Interviewer: What surface does this nanobody cover on its target, a bacterial superoxide dismutase? Both chains are numbered sequentially, without an antibody scheme.

Target: MQILALEKELKAIDARKHAEVLRQEAAAVWTLKKRSVIRDIWFTVRGRHAVVMLECDTEDEAVQHLNSLPLVREGFIAFEVSALRSYDGFDRLIAGEWAPT

Starting nanobody: QVQLQESGGGLVQPGGSLRLSCAASGFSISLYGMSWVRQAPGEGREWVSGIRAIDGSTDYADSVKGRFTIARDNVKNTLYLLMDSLKSDDTAVYYCAKAKYTFITPDFSDFNSWGQGTQVTVSS

Designer: It covers a patch of helix and neighbouring strands. CDR1 lies against the target's helical Asp60, Val63, Gln64 and Asn67, while CDR3 meets its strand residues Lys8, Ala78, Phe79 and Glu80, plus Leu10 in a loop. However plausible, all the structures and binding effects here are computed, not measured.

Interviewer: Take isoleucine 104 to valine, at a CDR3 position with no lasting target contact. Keep it or drop it?

Designer: Either way; predicted binding hardly shifts. Valine makes no lasting contact either, so the lost methyl group probably has little to do here. The starting design remains the incumbent, the best so far.

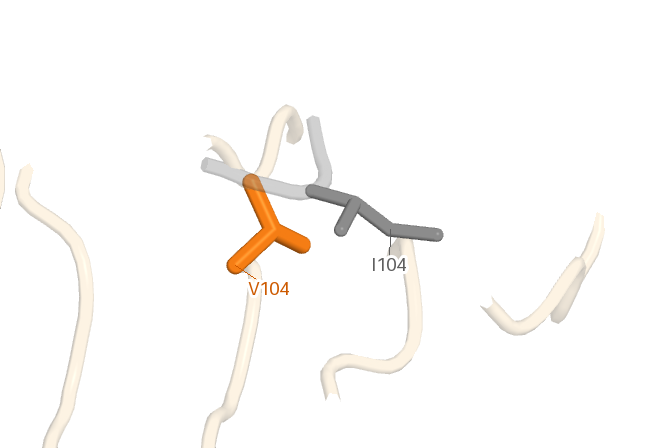
Isoleucine 104 to valine, old side chain gray and new orange, with no target residue (blue in close-ups) near enough to draw. Here and below, any dashes link polar atoms that lie close in one sampled model; some don't hold up in repeat predictions, and the text doesn't count them.

Interviewer: In CDR1, Tyr32 hydrogen-bonds to target Asp60 and rests on Val63. Does tyrosine 32 to asparagine gain or lose affinity?

Designer: It loses a great deal of predicted affinity, and no reliable bound arrangement emerges. Asparagine is probably too short to replace the ring and its hydroxyl.

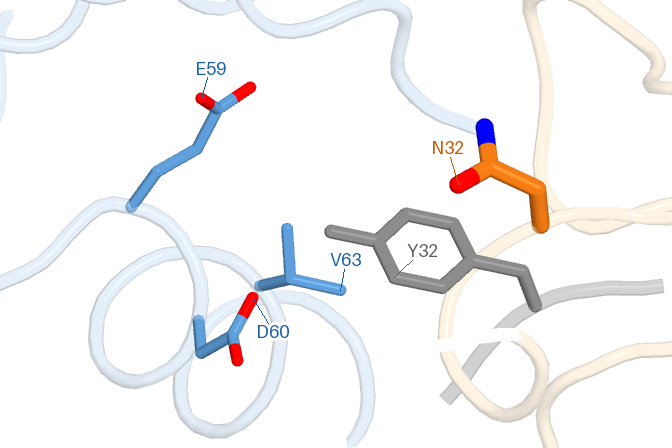
Tyrosine 32 to asparagine, with target Glu59, Asp60 and Val63.

Interviewer: CDR3's Thr102 only grazes target Asn67, Val72 and Ala78. Is binding preserved, improved or reduced by threonine 102 to tyrosine?

Designer: Greatly improved, in the prediction, and this variant becomes the incumbent. Tyrosine lies against target Val72 and Ala78 and hydrogen-bonds to the backbone of Val72 and Ile77. Its longer reach apparently outweighs a lost salt bridge between binder Asp110 and target Lys8.

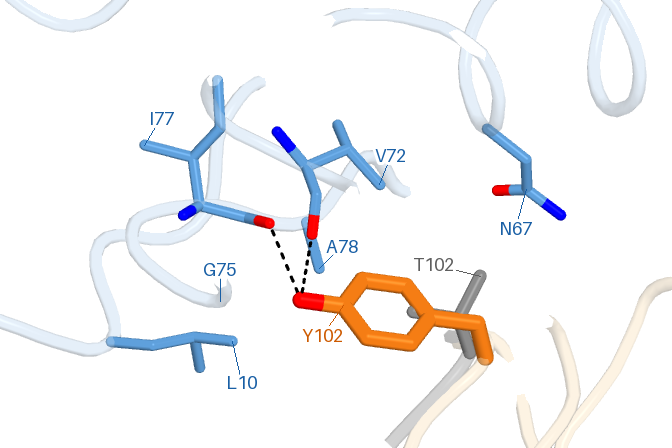
Threonine 102 to tyrosine, with target Asn67, Val72, Ile77 and Ala78.

Interviewer: Does replacing that ring and its backbone bonds, with tyrosine 102 to arginine, hold the target more firmly?

Designer: No, far less firmly by prediction, and the complex cannot be placed with confidence. A flexible, charged side chain probably suits the nonpolar patch at target Val72 and Ala78 poorly.

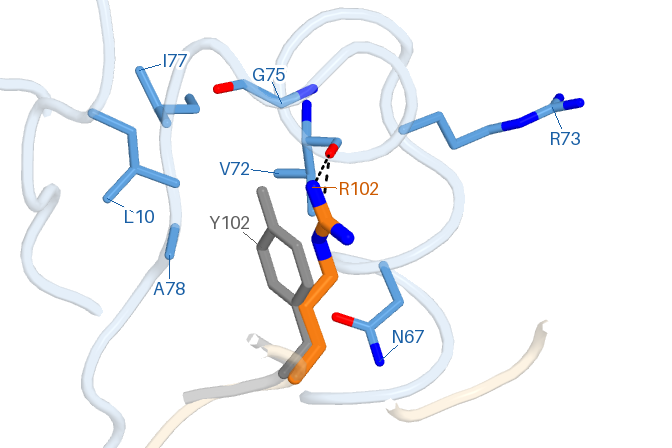
Tyrosine 102 to arginine, with target Val72, Arg73, Ile77 and Ala78.

Interviewer: Back at the binder tyrosine touching target Asp60 and Val63, what is the net effect of tyrosine 32 to lysine?

Designer: A large predicted loss, with no trustworthy pose. Lysine could in principle pair with the aspartate, but charge seems no substitute for the ring's fit.

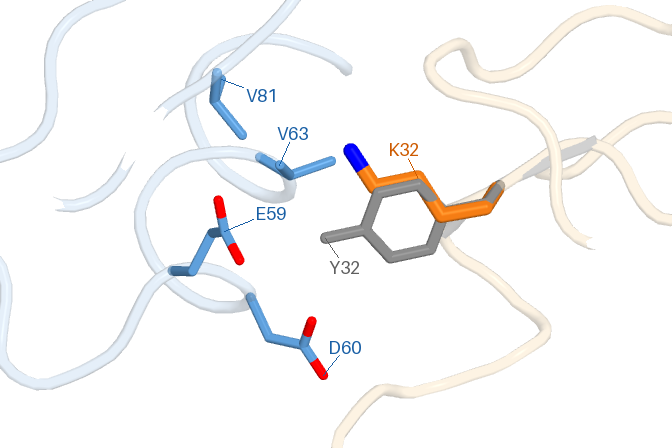
Tyrosine 32 to lysine, laid onto the earlier design's pose, with target Glu59, Asp60, Val63 and Val81.

Interviewer: Tyrosine 102 to phenylalanine removes the hydroxyl from the residue bonding to the target backbone at Val72 and Ile77. Would you keep that variant or drop it?

Designer: Drop it; modelled binding suffers. The ring still meets target Val72 and Ala78, and adds Leu10, but the hydrogen bonds vanish. That suggests the hydroxyl contributes something packing cannot replace.

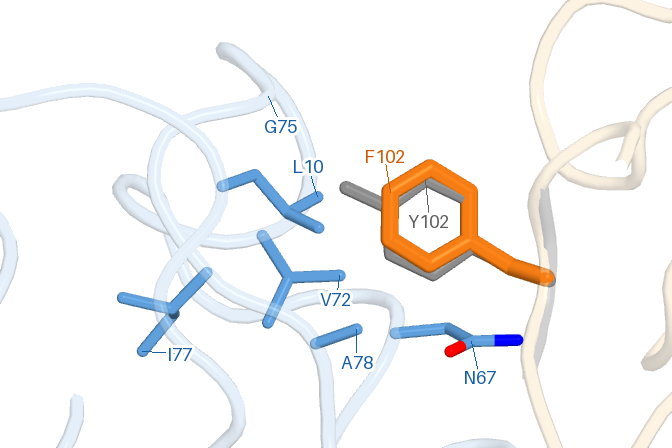
Tyrosine 102 to phenylalanine, with target Leu10, Val72, Ile77 and Ala78.

Interviewer: Next door in CDR3, Phe103 sits against target Lys8, Leu10 and Ala78. Does phenylalanine 103 to aspartate lose or gain affinity relative to the incumbent?

Designer: It is predicted to lose heavily. Aspartate merely brushes target Leu10. Binder Lys100 loses its salt bridge to target Glu80, and binder Tyr101 comes away from target Phe79 and Glu80. Binder Ile54 now meets target Val72, and binder Asp110 regains its bridge to target Lys8, though it also sits near the like charge of Glu80. A small acid probably cannot cover this largely nonpolar spot, and the loop seems to shift as a result.

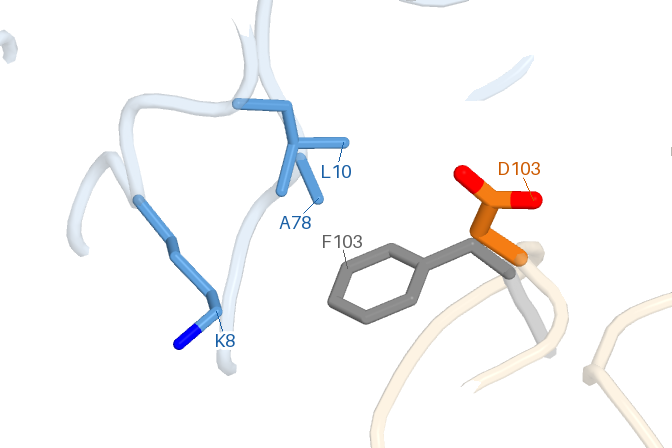
Phenylalanine 103 to aspartate, with target Lys8, Leu10 and Ala78.

Interviewer: Tyrosine 32 to asparagine comes up again, replacing the same partner of target Asp60 and Val63, now with binder Tyr102 present. Is binding preserved, improved or reduced?

Designer: Sharply reduced, as computed, and the placement is again uncertain. The added contacts in CDR3 apparently cannot compensate for losing this CDR1 tyrosine.

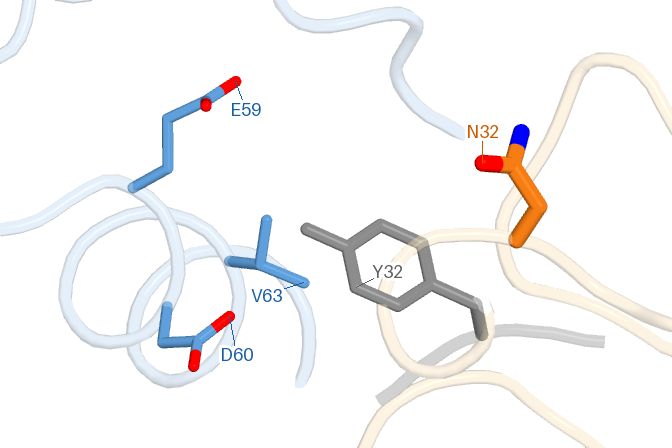
Tyrosine 32 to asparagine, beside target Glu59, Asp60 and Val63.

Interviewer: Phenylalanine 103 to threonine puts an uncharged residue in place of the ring on target Lys8, Leu10 and Ala78. Is the target bound more firmly than by the incumbent?

Designer: No, it is expected to be bound less firmly. Threonine scarcely reaches target Leu10, although binder Tyr102 picks up a contact there. Since both smaller residues fare worse, the missing ring is the likely shared cause, and aspartate's charge may explain its larger loss.

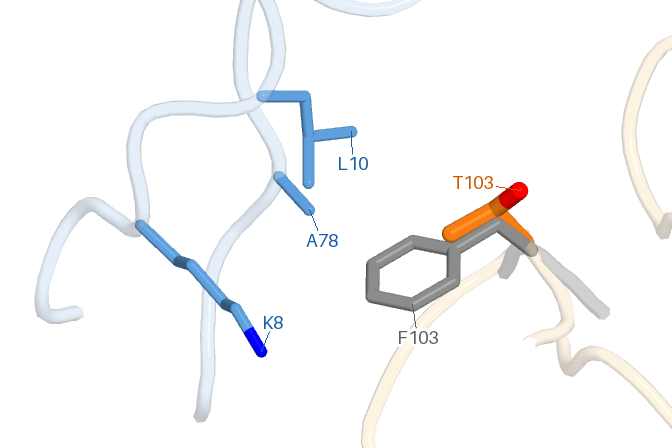
Phenylalanine 103 to threonine, with target Lys8, Leu10 and Ala78.

Interviewer: CDR3's Tyr101 spreads across target Lys8, Ala78, Phe79 and Glu80. What is the net effect of tyrosine 101 to histidine?

Designer: A net loss in predicted binding. Of those four partners, histidine keeps only Ala78. Binder Lys100 also stops packing against target Glu80, and binder Phe103 against target Lys8, while binder Ile54 gains target Arg73. The smaller, more polar ring probably covers the strands less well and gives its neighbours less support.

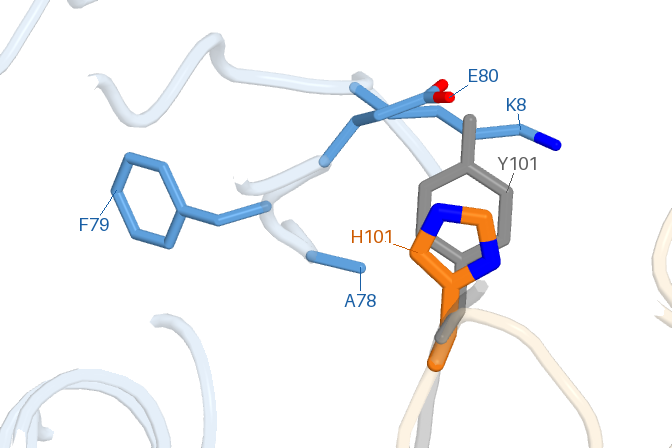
Tyrosine 101 to histidine, with target Lys8, Ala78, Phe79 and Glu80.

Interviewer: In CDR2, Arg52 has no consistent contact with the target. Would you keep or drop arginine 52 to asparagine?

Designer: Keep it; computed binding improves, and the incumbent now carries both Asn52 and Tyr102. Asparagine has no consistent contact either, but nearby binder Ile54 gains packing against target Val72. Removing a long, charged side chain may let CDR2 settle closer, though the contacts don't establish the cause.

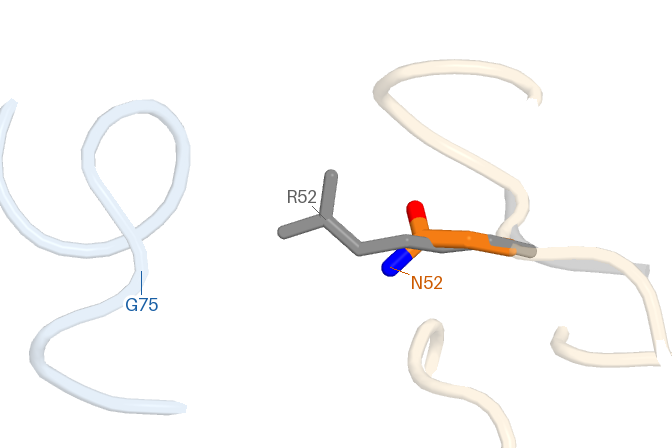
Arginine 52 to asparagine, with target Gly75.

Interviewer: That CDR2 isoleucine now rests on target Asn67, Val72 and Arg73. Does isoleucine 54 to glycine gain or lose affinity?

Designer: It loses a lot, according to the prediction. Glycine has no lasting hold on the target, and three hydrogen bonds go elsewhere: from binder Leu31 to target Asn67, binder Tyr32 to target Asp60, and binder Tyr102 to the backbone of target Val72. The isoleucine seems to brace the other two loops in position, and glycine's flexibility may add to the loss.

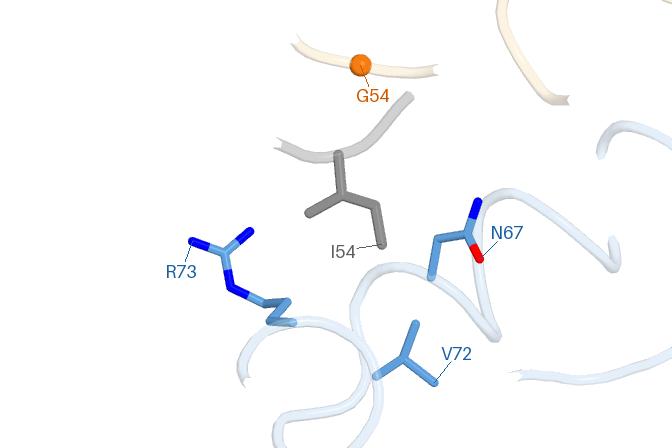
Isoleucine 54 to glycine, with target Asn67, Val72 and Arg73.

Interviewer: Isoleucine 54 to asparagine puts a polar side chain of similar size at that same contact with target Asn67, Val72 and Arg73. Is binding preserved, improved or reduced?

Designer: Modelled binding is greatly reduced. Asparagine finds no stable partner, binder Leu31 again loses its bond to target Asn67, and binder Tyr102 loses both bonds to the target backbone. Simply having a side chain is apparently not enough; the position seems to need nonpolar bulk.

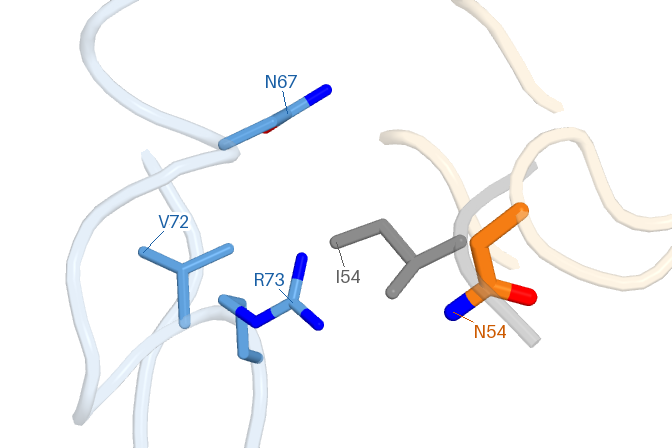
Isoleucine 54 to asparagine, with target Asn67, Val72 and Arg73.

Interviewer: CDR3's Lys100 lies along target Glu80 and forms a salt bridge with it. Does lysine 100 to serine leave the target held more firmly?

Designer: No, less firmly, as predicted. Serine only skims target Phe79. Being short and neutral, it cannot make the salt bridge, which probably accounts for the loss.

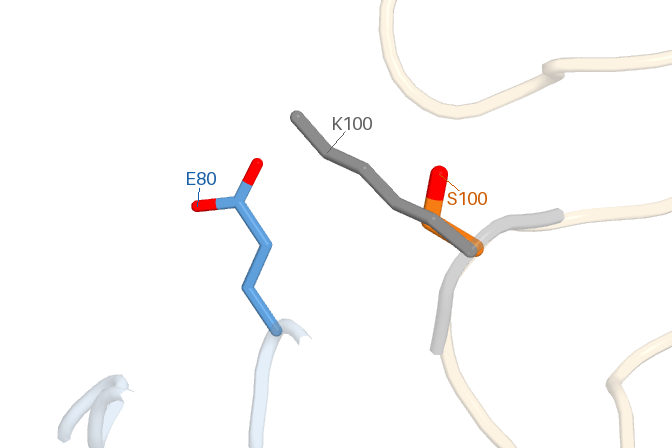
Lysine 100 to serine, with target Glu80.

Interviewer: Thr105, also in CDR3, makes no persistent contact with the target. What is the net effect of threonine 105 to serine?

Designer: Essentially no net effect on computed binding, and the incumbent stands. Serine doesn't engage the target either, so this small edit probably falls outside the working interface.

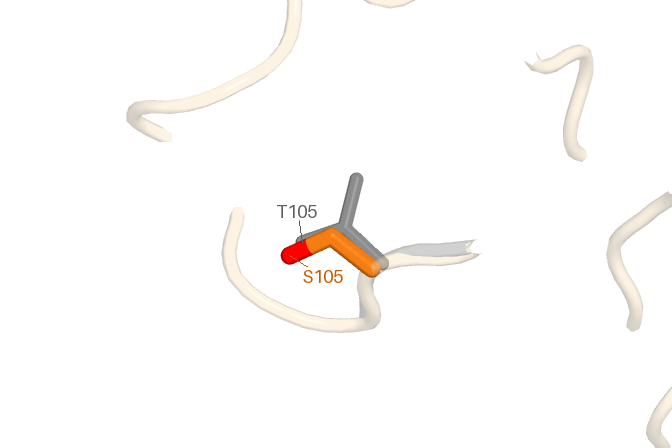
Threonine 105 to serine, with no target residue near enough to draw.

Interviewer: Return to the binder ring lying across target Lys8, Ala78, Phe79 and Glu80. Keep or drop tyrosine 101 to phenylalanine?

Designer: Either way; predicted binding is about level, and the incumbent retains its tyrosine. Phenylalanine keeps all four contacts. Taken with the histidine variant, that suggests binder position 101 relies on the six-membered ring and, unlike position 102, can spare the hydroxyl.

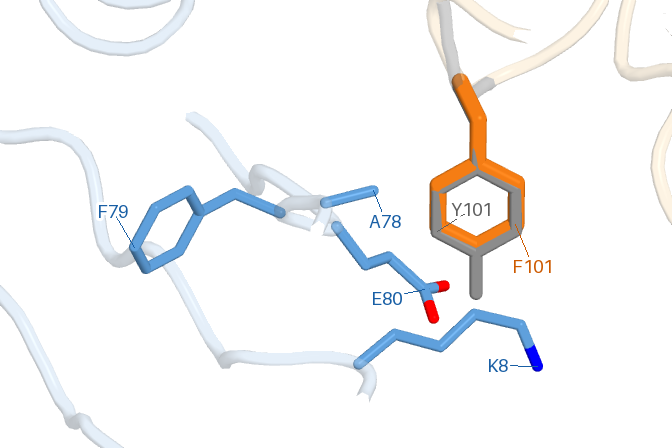
Tyrosine 101 to phenylalanine, with target Lys8, Ala78, Phe79 and Glu80.

Interviewer: Binder Tyr102 covers target Val72 and Ala78 and makes its two bonds to the target backbone. Does tyrosine 102 to valine lose or gain affinity?

Designer: It loses predicted affinity. Valine makes only glancing contact with target Asn67 and Ala78, much like the original threonine. It is nonpolar, but likely too short to fill the site, and its side chain cannot hydrogen-bond.

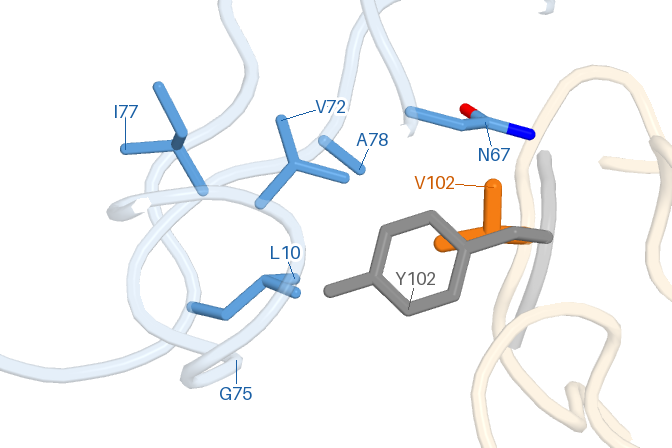
Tyrosine 102 to valine, with target Asn67, Val72, Ile77 and Ala78.

Interviewer: In CDR1, Ser28 uses its backbone to hydrogen-bond to target Asp60. Is binding preserved, improved or reduced after serine 28 to lysine?

Designer: Preserved, in the prediction, so the incumbent is unchanged. Lysine makes the same backbone bond and adds no salt bridge. The side chain probably matters little because the main chain makes the contact.

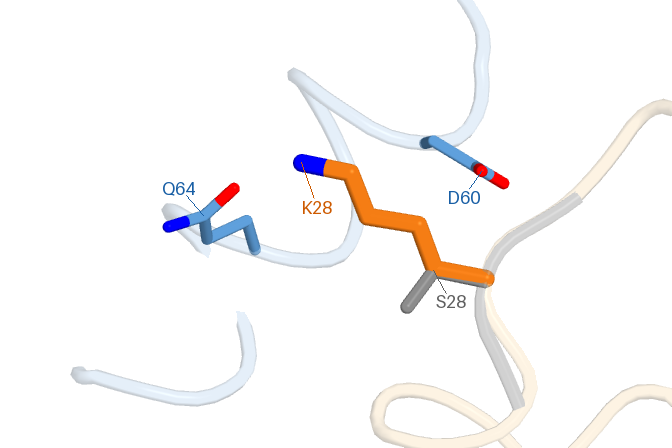
Serine 28 to lysine, with target Asp60 and Gln64.

Interviewer: CDR1's Leu31 leans on target Asp60 and Gln64, and its backbone bonds to Asn67. Does leucine 31 to tyrosine bind the target more firmly than the incumbent does?

Designer: No, the modelled binding is less firm. Tyrosine keeps those contacts and even adds a hydrogen bond to target Gln64, but binder Ile54 comes off target Val72. The larger ring may nudge CDR2 away, costing more than the new bond supplies.

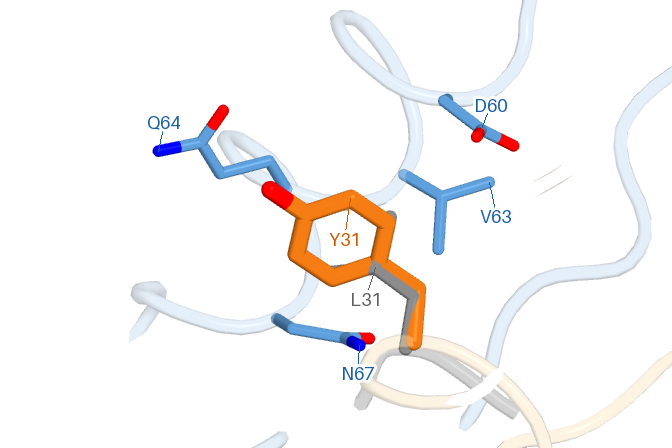
Leucine 31 to tyrosine, with target Asp60, Val63, Gln64 and Asn67.

Interviewer: Which design comes out best overall?

Designer: The one carrying threonine 102 to tyrosine and arginine 52 to asparagine. It is predicted to bind far better than the start, with a confidently modelled interface that uses all three CDRs.

Final nanobody: QVQLQESGGGLVQPGGSLRLSCAASGFSISLYGMSWVRQAPGEGREWVSGINAIDGSTDYADSVKGRFTIARDNVKNTLYLLMDSLKSDDTAVYYCAKAKYYFITPDFSDFNSWGQGTQVTVSS

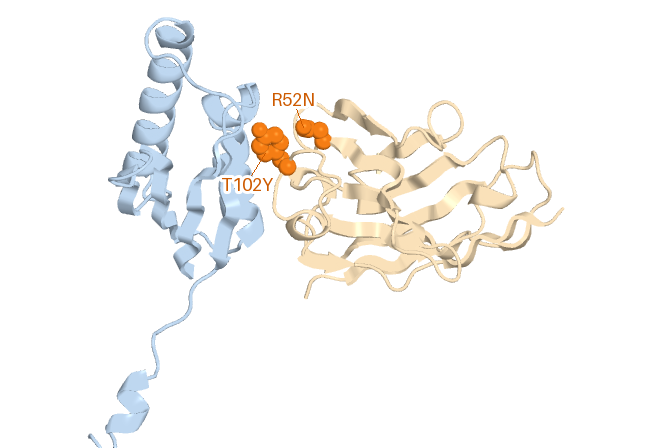
The whole final complex, target pale blue and binder pale orange, with the side chains that differ from the start, Asn52 and Tyr102, as orange spheres.

Interviewer: So what does this target want from a binder?

Designer: The predictions favor three consecutive aromatic residues in CDR3. Binder position 101 takes tyrosine or phenylalanine across the target's strands. Position 102 does best with tyrosine, which both packs and bonds to the backbone of target Val72 and Ile77. Position 103 favors phenylalanine over target Lys8, Leu10 and Ala78. Beside them, binder Lys100 supplies a positive charge for target Glu80.

On the helical side, the predictions favor binder Tyr32 against target Asp60 and Val63, leucine over tyrosine at binder position 31, and nonpolar binder Ile54 against target Asn67, Val72 and Arg73. Binder Asn52 seems to help indirectly, while positions 28, 104 and 105 tolerate the one edit tried at each.

What to avoid in the binder, on these predictions, is replacing the rings at 32, 102 or 103 with small or charged residues, putting histidine at 101, removing the charge at 100, or making 54 tiny or polar.